# Designing a minibinder against a Vibrio DUF3313 domain-containing protein

Target sequence: MLRSLLICTCILFFAGCSSHSMYNYYVEPVPITKGVTKYKLGTVKVNLTLGHGAIEGDETFASEEVLNQEFFDDIQKYMQEQGILAASENQESPTVDITIDYKRTFNIGGKALRKPEISHHVVVSQNGKKLADFGMSHYTTKYAYFEEAAVDFKILSFLWDEKDEPKDVDLASQLMIKELAGLGK

Starting binder: QSLFGMPFAGMSEEEMMELFEALTEALEEAEEEEGEDSEEYEEILKAAMTLAFHFLYYGKKAGDEEAYERAIEFFEKHASEEELRSILRLFD

Predicted structure:
């Protein structure tokens, strides 16, 4: 029996890699060095989708524009904290561009939230050349043990709402930048 | 799912506190007999945490200082100071 090497199929689904680009691209020798390379923050684009149960005309929740700014600010914050943010005028640093598909998921009745469904795609480029391409699809936020239990309680109690959504944005941003900081040898 | 669709639906605050105290006692027994790594300990901990979150949030809103402090004491025992601060930020 050939071992079949189910690797490609299983790995692509979630078991093999946190970075989707690691299987889609074998780029030429990459000038990305883990712990050294810094990036200019380019475009952050959020595509907001309203999930089932959204109340028509409700303006309680952040607009796509506000959500985009929240992601931009948090991404920039985590790039600074990780020591990987380059000055905008630095001509030798690669640029990172991020696209986020954010599906707002509503609790029963549409007045409270559940965890969002998120997909993100990160492209690193320099001088018109793609250096890295990775992302993750259809995931939700996951907090540390005690925090996760608290979030679960709030969701079950209809207490997770527009005031808490920035916490999901913050955690997703942290994940994206942890992945970015981990690039390279 | 509504709050009253949880395992504690239909219980008074007094009944929930009695259950919470019983669960904290059971938690200590499970630790002694099975250890903190056991499935039994984990299941009891999750149930106790659910009630502790209830008292943390609704006890504060109702001005029930006793219920609130019992929840704080629970997390002081089972979580680190940093973890407790994170929990409290989630209920601000």
């Amino acid at each position: 029996m050939l071992r079949s090497l189910l690797i490609c199929t299983c790995i692509l689904f979630f078991a093999g890699c946190s970075s989707h680009s690691m299987y889609n691209y074998y780029v030429e020798p990459v000038p990305i060095t883990k712990g050294v390379t810094k990036y200019k923050l380019g475009t952050v684009k959020v595509n907001l989708t309203l999930g089932h149960g959204a109340i028509e005309g409700d303006e309680t929740f952040a607009s796509e524009e506000v959500l985009n700014q929240e992601f931009f600010d948090d991404i920039q914050k985590y790039m600074q904290e990780q020591g990987i943010l380059a000055a905008s005028e630095n001509q030798e640093s690669p640029t990172v561009d991020i696209t986020i598909d954010y599906k707002r998921t509503f609790n029963i009745g549409g007045k409270a939230l559940r965890k969002p469904e998120i997909s993100h795609h990160v492209v690193v480029s320099q001088n018109g050349k793609k250096l890295a391409d990775f992302g993750m699809s259809h995931y939700t936020t996951k907090y540390a043990y005690f925090e996760e239990a608290a979030v679960d309680f709030k969701i079950l109690s209809f207490l997770w709402d527009e005031k808490d959504e920035p916490k999901d944005v913050d955690l997703a941003s942290q994940l994206m930048i942890k992945e970015l900081a981990g690039l390279g040898k | 799912q509504s709050l009253f669709g949880m395992p504690f639906a239909g219980m008074s605050e007094e009944e929930m506190m009695e259950l919470f105290e019983a669960l904290t006692e059971a938690l200590e027994e499970a630790e002694e007999e099975e250890g903190e790594d056991s499935e039994e300990y984990e299941e009891i901990l999750k149930a106790a945490m659910t009630l502790a979150f209830h008292f943390l949030y609704y006890g504060k809103k109702a001005g029930d200082e006793e219920a609130y402090e019992r929840a704080i004491e629970f997390f002081e025992k089972h979580a680190s100071e940093e973890e407790l601060r994170s929990i409290l930020r989630l209920f601000d």

All structures and binding outcomes here were computed rather than measured.

## Step 1: L3→F, L45→K, L90→E

These edits were predicted to diminish binding greatly. The pose shifted, position 3 lost its backbone hydrogen bond to target L156, and K45 only grazed target Y145, where leucine had packed. E90 formed salt bridges with target K154 and K167, but gave up leucine's packing on V151 and W160 and approached the like-charged D164. The new charges probably compensated poorly for lost hydrophobic contact.

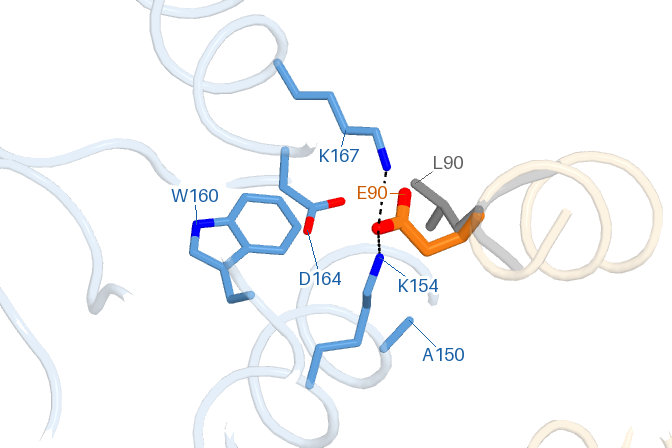
L90→E near target K154, W160, D164 and K167, with the old binder overlaid on the new pose (old side chain gray, new orange, target blue). The close-ups each come from a single predicted structure, whose polar contacts are dashed; a bond that most other predictions lack is treated as absent in the text.

## Step 2: S2→F, F75→M, F91→A

The computed verdict on this variant was strongly detrimental, with no reliable pose. Binder S2 had only brushed the target, whereas F75 had packed on target F146, and F91 on A150, F153 and K154. Removing both rings may have cost too much buried surface.

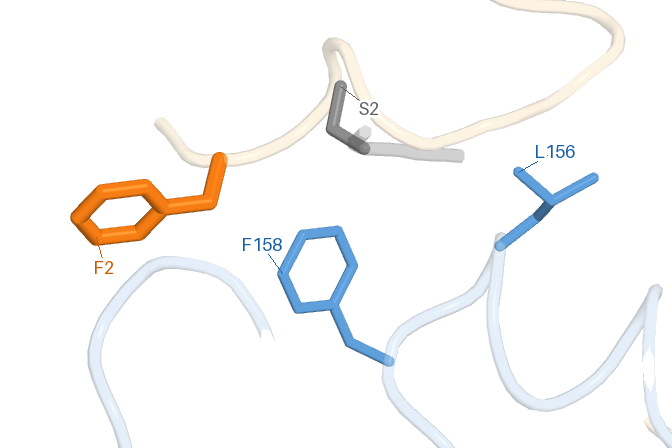
S2→F beside target L156 and F158, overlaid on the earlier pose.

## Step 3: K46→F, E83→K, F91→H

The prediction was that these edits greatly weakened binding, leaving the binder's placement uncertain. Binder K46 had hardly met target Y145. The other edits reversed a charge beside target F146 and put a more polar ring against A150 and F153; either could have been responsible.

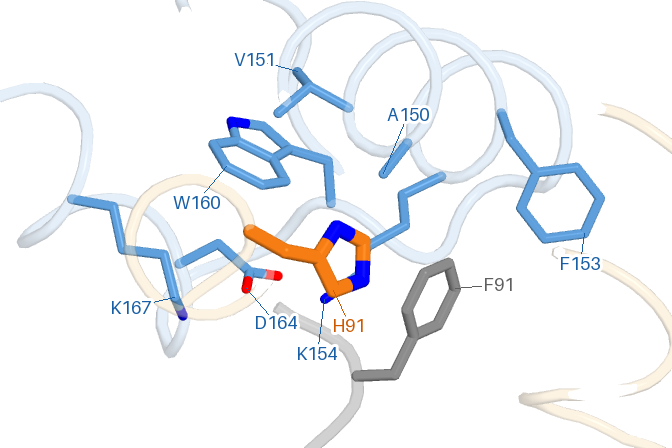
F91→H near target A150, F153 and K154, overlaid on the earlier pose.

## Step 4: Y57→H, H78→R, I87→V

For this binder, these edits helped predicted binding, and the variant became the working design. In a shifted pose, H57 still packed on target L159, V87 still packed on target F146, and R78 grazed F146 as histidine had. Binder S86 lost its hydrogen bond to target E147, and L90 its packing on target V151. The contacts did not explain the gain.

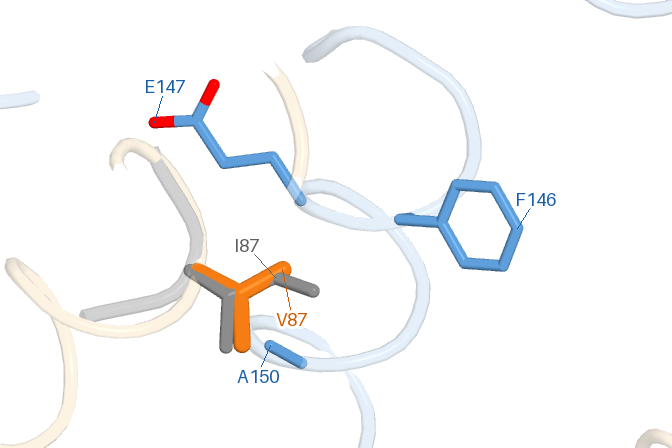
I87→V near target F146, E147 and A150, with the old binder overlaid on the new pose.

## Step 5: F4→L, H54→Y, H57→Y

These edits appeared to have little effect on modelled binding and were not kept. On the binder's second helix, the tyrosines packed on target F153 and L159 as the histidines had, suggesting that either ring served. Position 4 lost only a marginal contact with target L156.

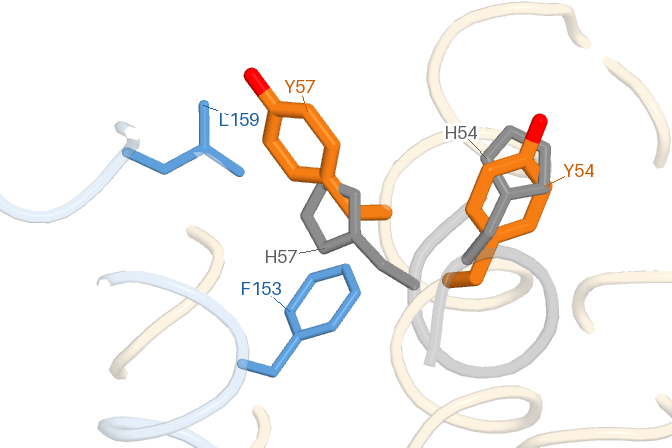
H54→Y and H57→Y beside target F153 and L159.

## Step 6: M6→L, R78→A, F91→W

Predicted binding was diminished by these edits. Binder L6 packed on target L156, which methionine had only brushed, and position 78 remained marginal to target F146. W91 met target A150, F153 and K154 just as phenylalanine had, so the larger ring found no new partner. The contacts gave no clear cause for the decline.

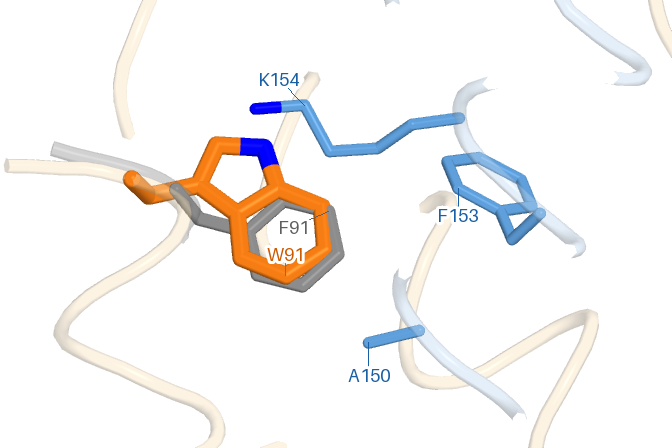
F91→W against target A150, F153 and K154, with the old binder overlaid on the new pose.

## Step 7: L3→M, Y41→A, E83→W

The computed verdict was severely detrimental, and no dependable complex emerged. Binder L3 and Y41 had made no consistent target contact, while E83 had packed on target F146. Tryptophan may have crowded that spot, though losing Y41 could also have disturbed the binder's own fold.

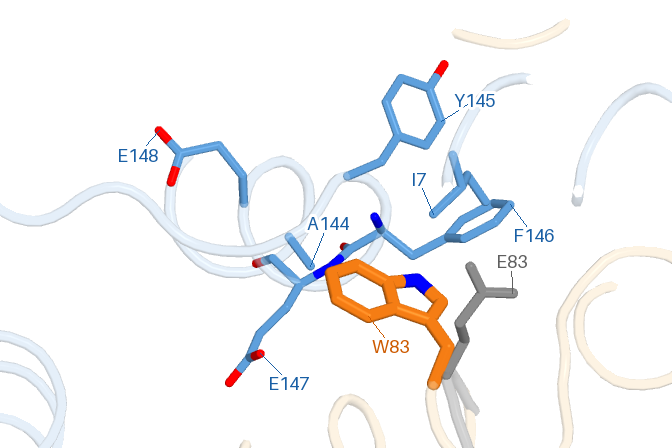
E83→W near target Y145, F146 and E147, overlaid on the earlier pose.

## Step 8: M49→T, F53→P, S80→P

The prediction was that these edits strengthened binding, and all were carried into the working design. Binder T49 kept target Y145 and F146 but lost A149, while P53 kept phenylalanine's partners, target A149, A150 and F153. In a loop, P80 reached target F146, which serine had not.

The pose shifted: binder H57 and Y58 gained packing on target F153, and R78 on F146. Binder E42 lost its hydrogen bond to target Y145, V87 left F146, and L90 left E147. Smaller side chains may have let the second helix settle differently, although proline usually strains a helix and no edit was isolated.

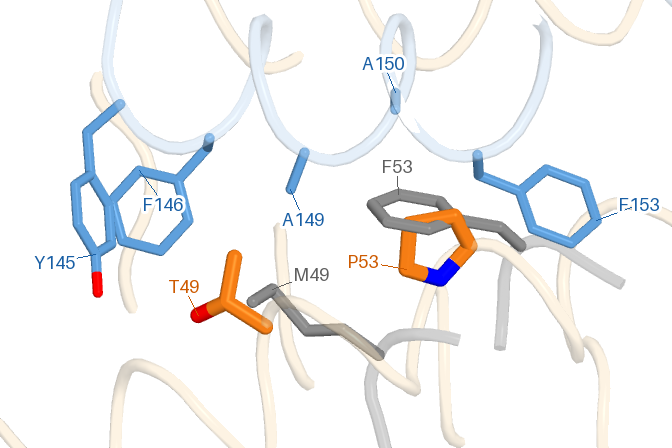
M49→T and F53→P against target Y145, F146, A149, A150 and F153.

## Step 9: S2→W, T49→D, F91→W

These edits badly hindered predicted binding, yielding no trustworthy pose. Binder S2 had lacked a stable contact, and W91 had been accommodated in step 6. That cast suspicion on D49, which put a charge where threonine had packed against target Y145 and F146.

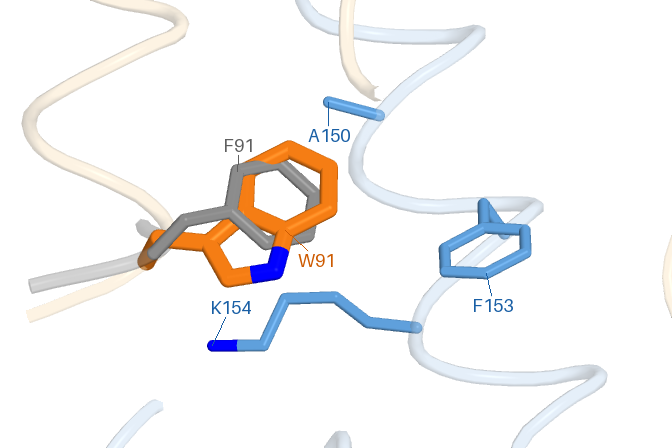
F91→W beside target A150, F153 and K154.

## Step 10: T49→M, P53→F, P80→E

These edits appeared to impair modelled binding. The pose shifted, binder M49 regained target A149, and F53 kept proline's partners. However, E80 no longer held target F146, H57 and Y58 left target F153, and S86 lost a hydrogen bond to target K167. This near reversal of step 8 supported those earlier edits as a group.

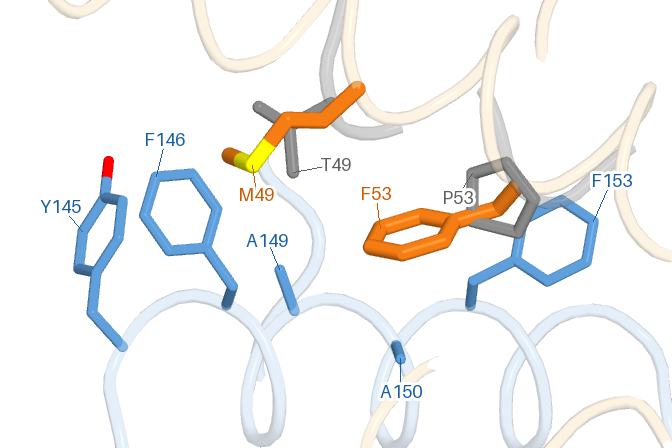
T49→M and P53→F near target Y145, F146 and F153, with the old binder overlaid on the new pose.

## Step 11: T49→V, P53→W, E83→F

Predicted binding was sharply diminished, with no credible placement. In the working design, binder E83 hydrogen-bonded to the backbone of target Y145, F146 and E147, which a phenylalanine side chain could not do. V49 also removed a hydroxyl, and W53 added bulk facing target A149 and A150, so the cause remained ambiguous.

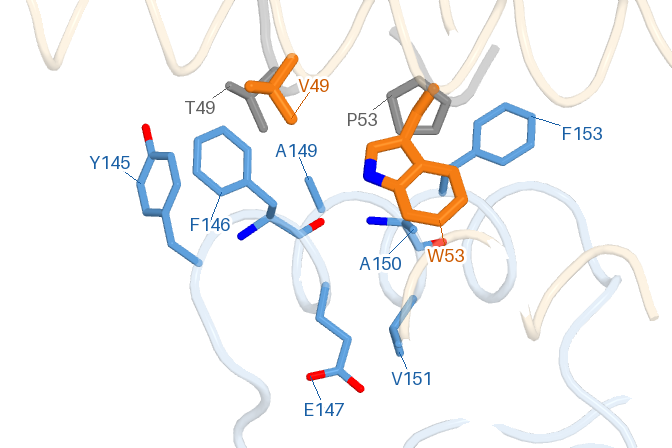
T49→V and P53→W near target Y145, A149, A150 and F153, overlaid on the earlier pose.

## Step 12: F4→H, R78→A, E83→K

The computed verdict was again strongly detrimental, with the pose unresolved. Binder F4 had made no lasting contact, but A78 removed arginine's reach to target F146. K83 replaced a carboxylate suited to accepting hydrogen bonds from the target backbone with a donor, a plausible mismatch.

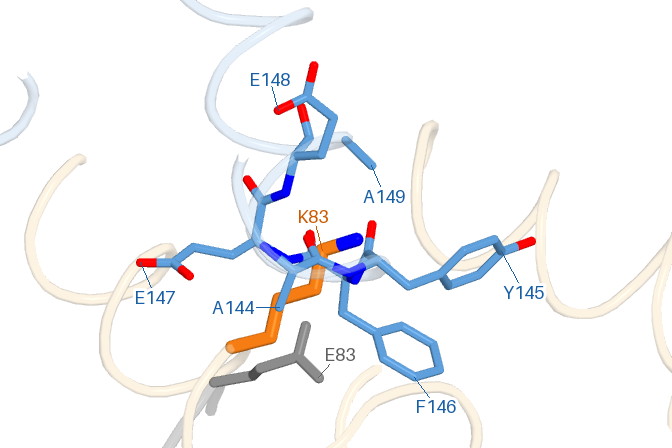
E83→K near target Y145, F146 and E147, overlaid on the earlier pose.

## Step 13: H57→R, F74→S, F91→Y

The prediction was much weaker binding, without a convincing complex. Binder H57 had packed on target F153 and L159, F74 on F146, and F91 on A150, F153 and K154. Each edit added charge or polarity at a largely hydrophobic contact, which probably suited the target poorly.

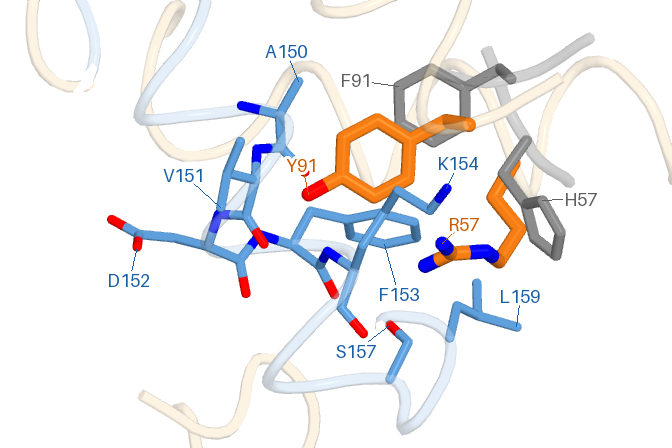
H57→R and F91→Y near target F153, K154 and L159, overlaid on the earlier pose.

## Step 14: T49→S, P53→I, L90→V

These edits greatly hindered predicted binding. Binder S49 only skimmed target Y145 and F146, while I53 kept proline's partners. V90 retained the backbone hydrogen bond to target K154 but traded W160 and K167 for V151 and K154 packing. Binder P80 left target F146, and S86 lost its hydrogen bonds to target E147 and K167. Serine and valine were perhaps too short.

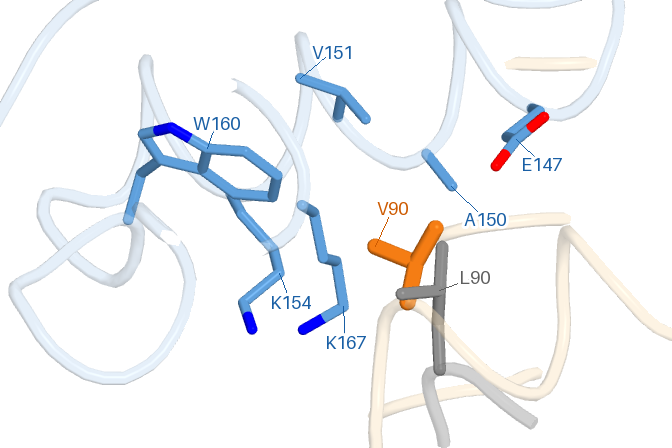
L90→V near target V151, K154, W160 and K167, with the old binder overlaid on the new pose.

## Step 15: R78→Q, A79→L, V87→I

These edits appeared to impair modelled binding. Binder Q78 and L79 both stayed on target F146, while I87 moved from target A150 to F146 and E147. As the pose shifted, binder L45 and T49 left target Y145, and P53 left A149. Extra bulk around F146 may have displaced the second helix.

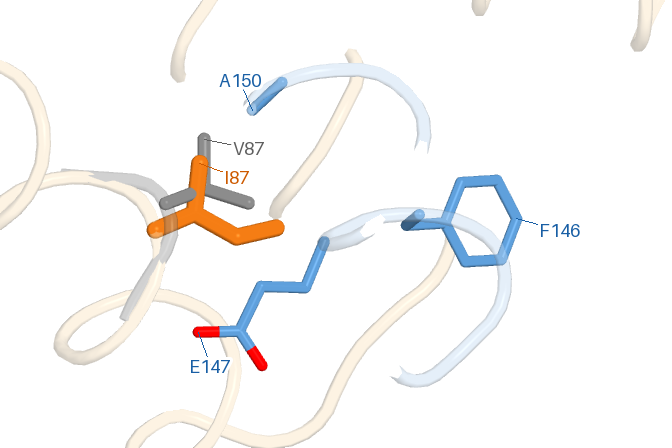
V87→I beside target F146, E147 and A150.

## The resulting design

The best design came from step 8 and carried M49→T, F53→P, Y57→H, H78→R, S80→P and I87→V. It had a confidently modelled interface and was predicted to bind better than the start.

Final binder: QSLFGMPFAGMSEEEMMELFEALTEALEEAEEEEGEDSEEYEEILKAATTLAPHFLHYGKKAGDEEAYERAIEFFEKRAPEEELRSVLRLFD

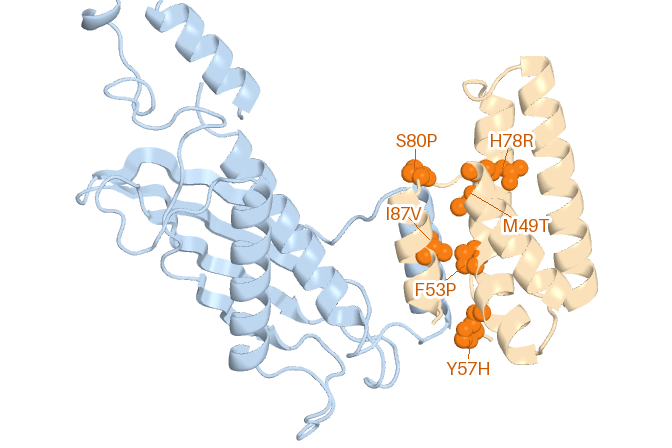
The final complex, with the target pale blue, the binder pale orange and side chains that differ from the start as orange spheres.

## What this target wants

The predictions favored enclosing target F146 with binder F74, F75, R78, A79 and P80, while L45 and T49 covered both it and Y145. Compact T49 and P53 did best alongside P80. Target F153 was surrounded by binder P53, H54, H57, Y58 and F91, with histidine or tyrosine tolerated at 54 and 57.

On the binder's fourth helix, the models favored glutamate at 83 for the target backbone, S86 for hydrogen bonds to target E147 and K167, leucine at 90 to reach target W160, and phenylalanine at 91. Every variant replacing E83, L90 or F91 fared worse, though always with accompanying edits.

The predictions argued against new charges at binder 45, 49 or 90, stripping the rings at 74 or 75, and adding bulk at 79 and 87 together.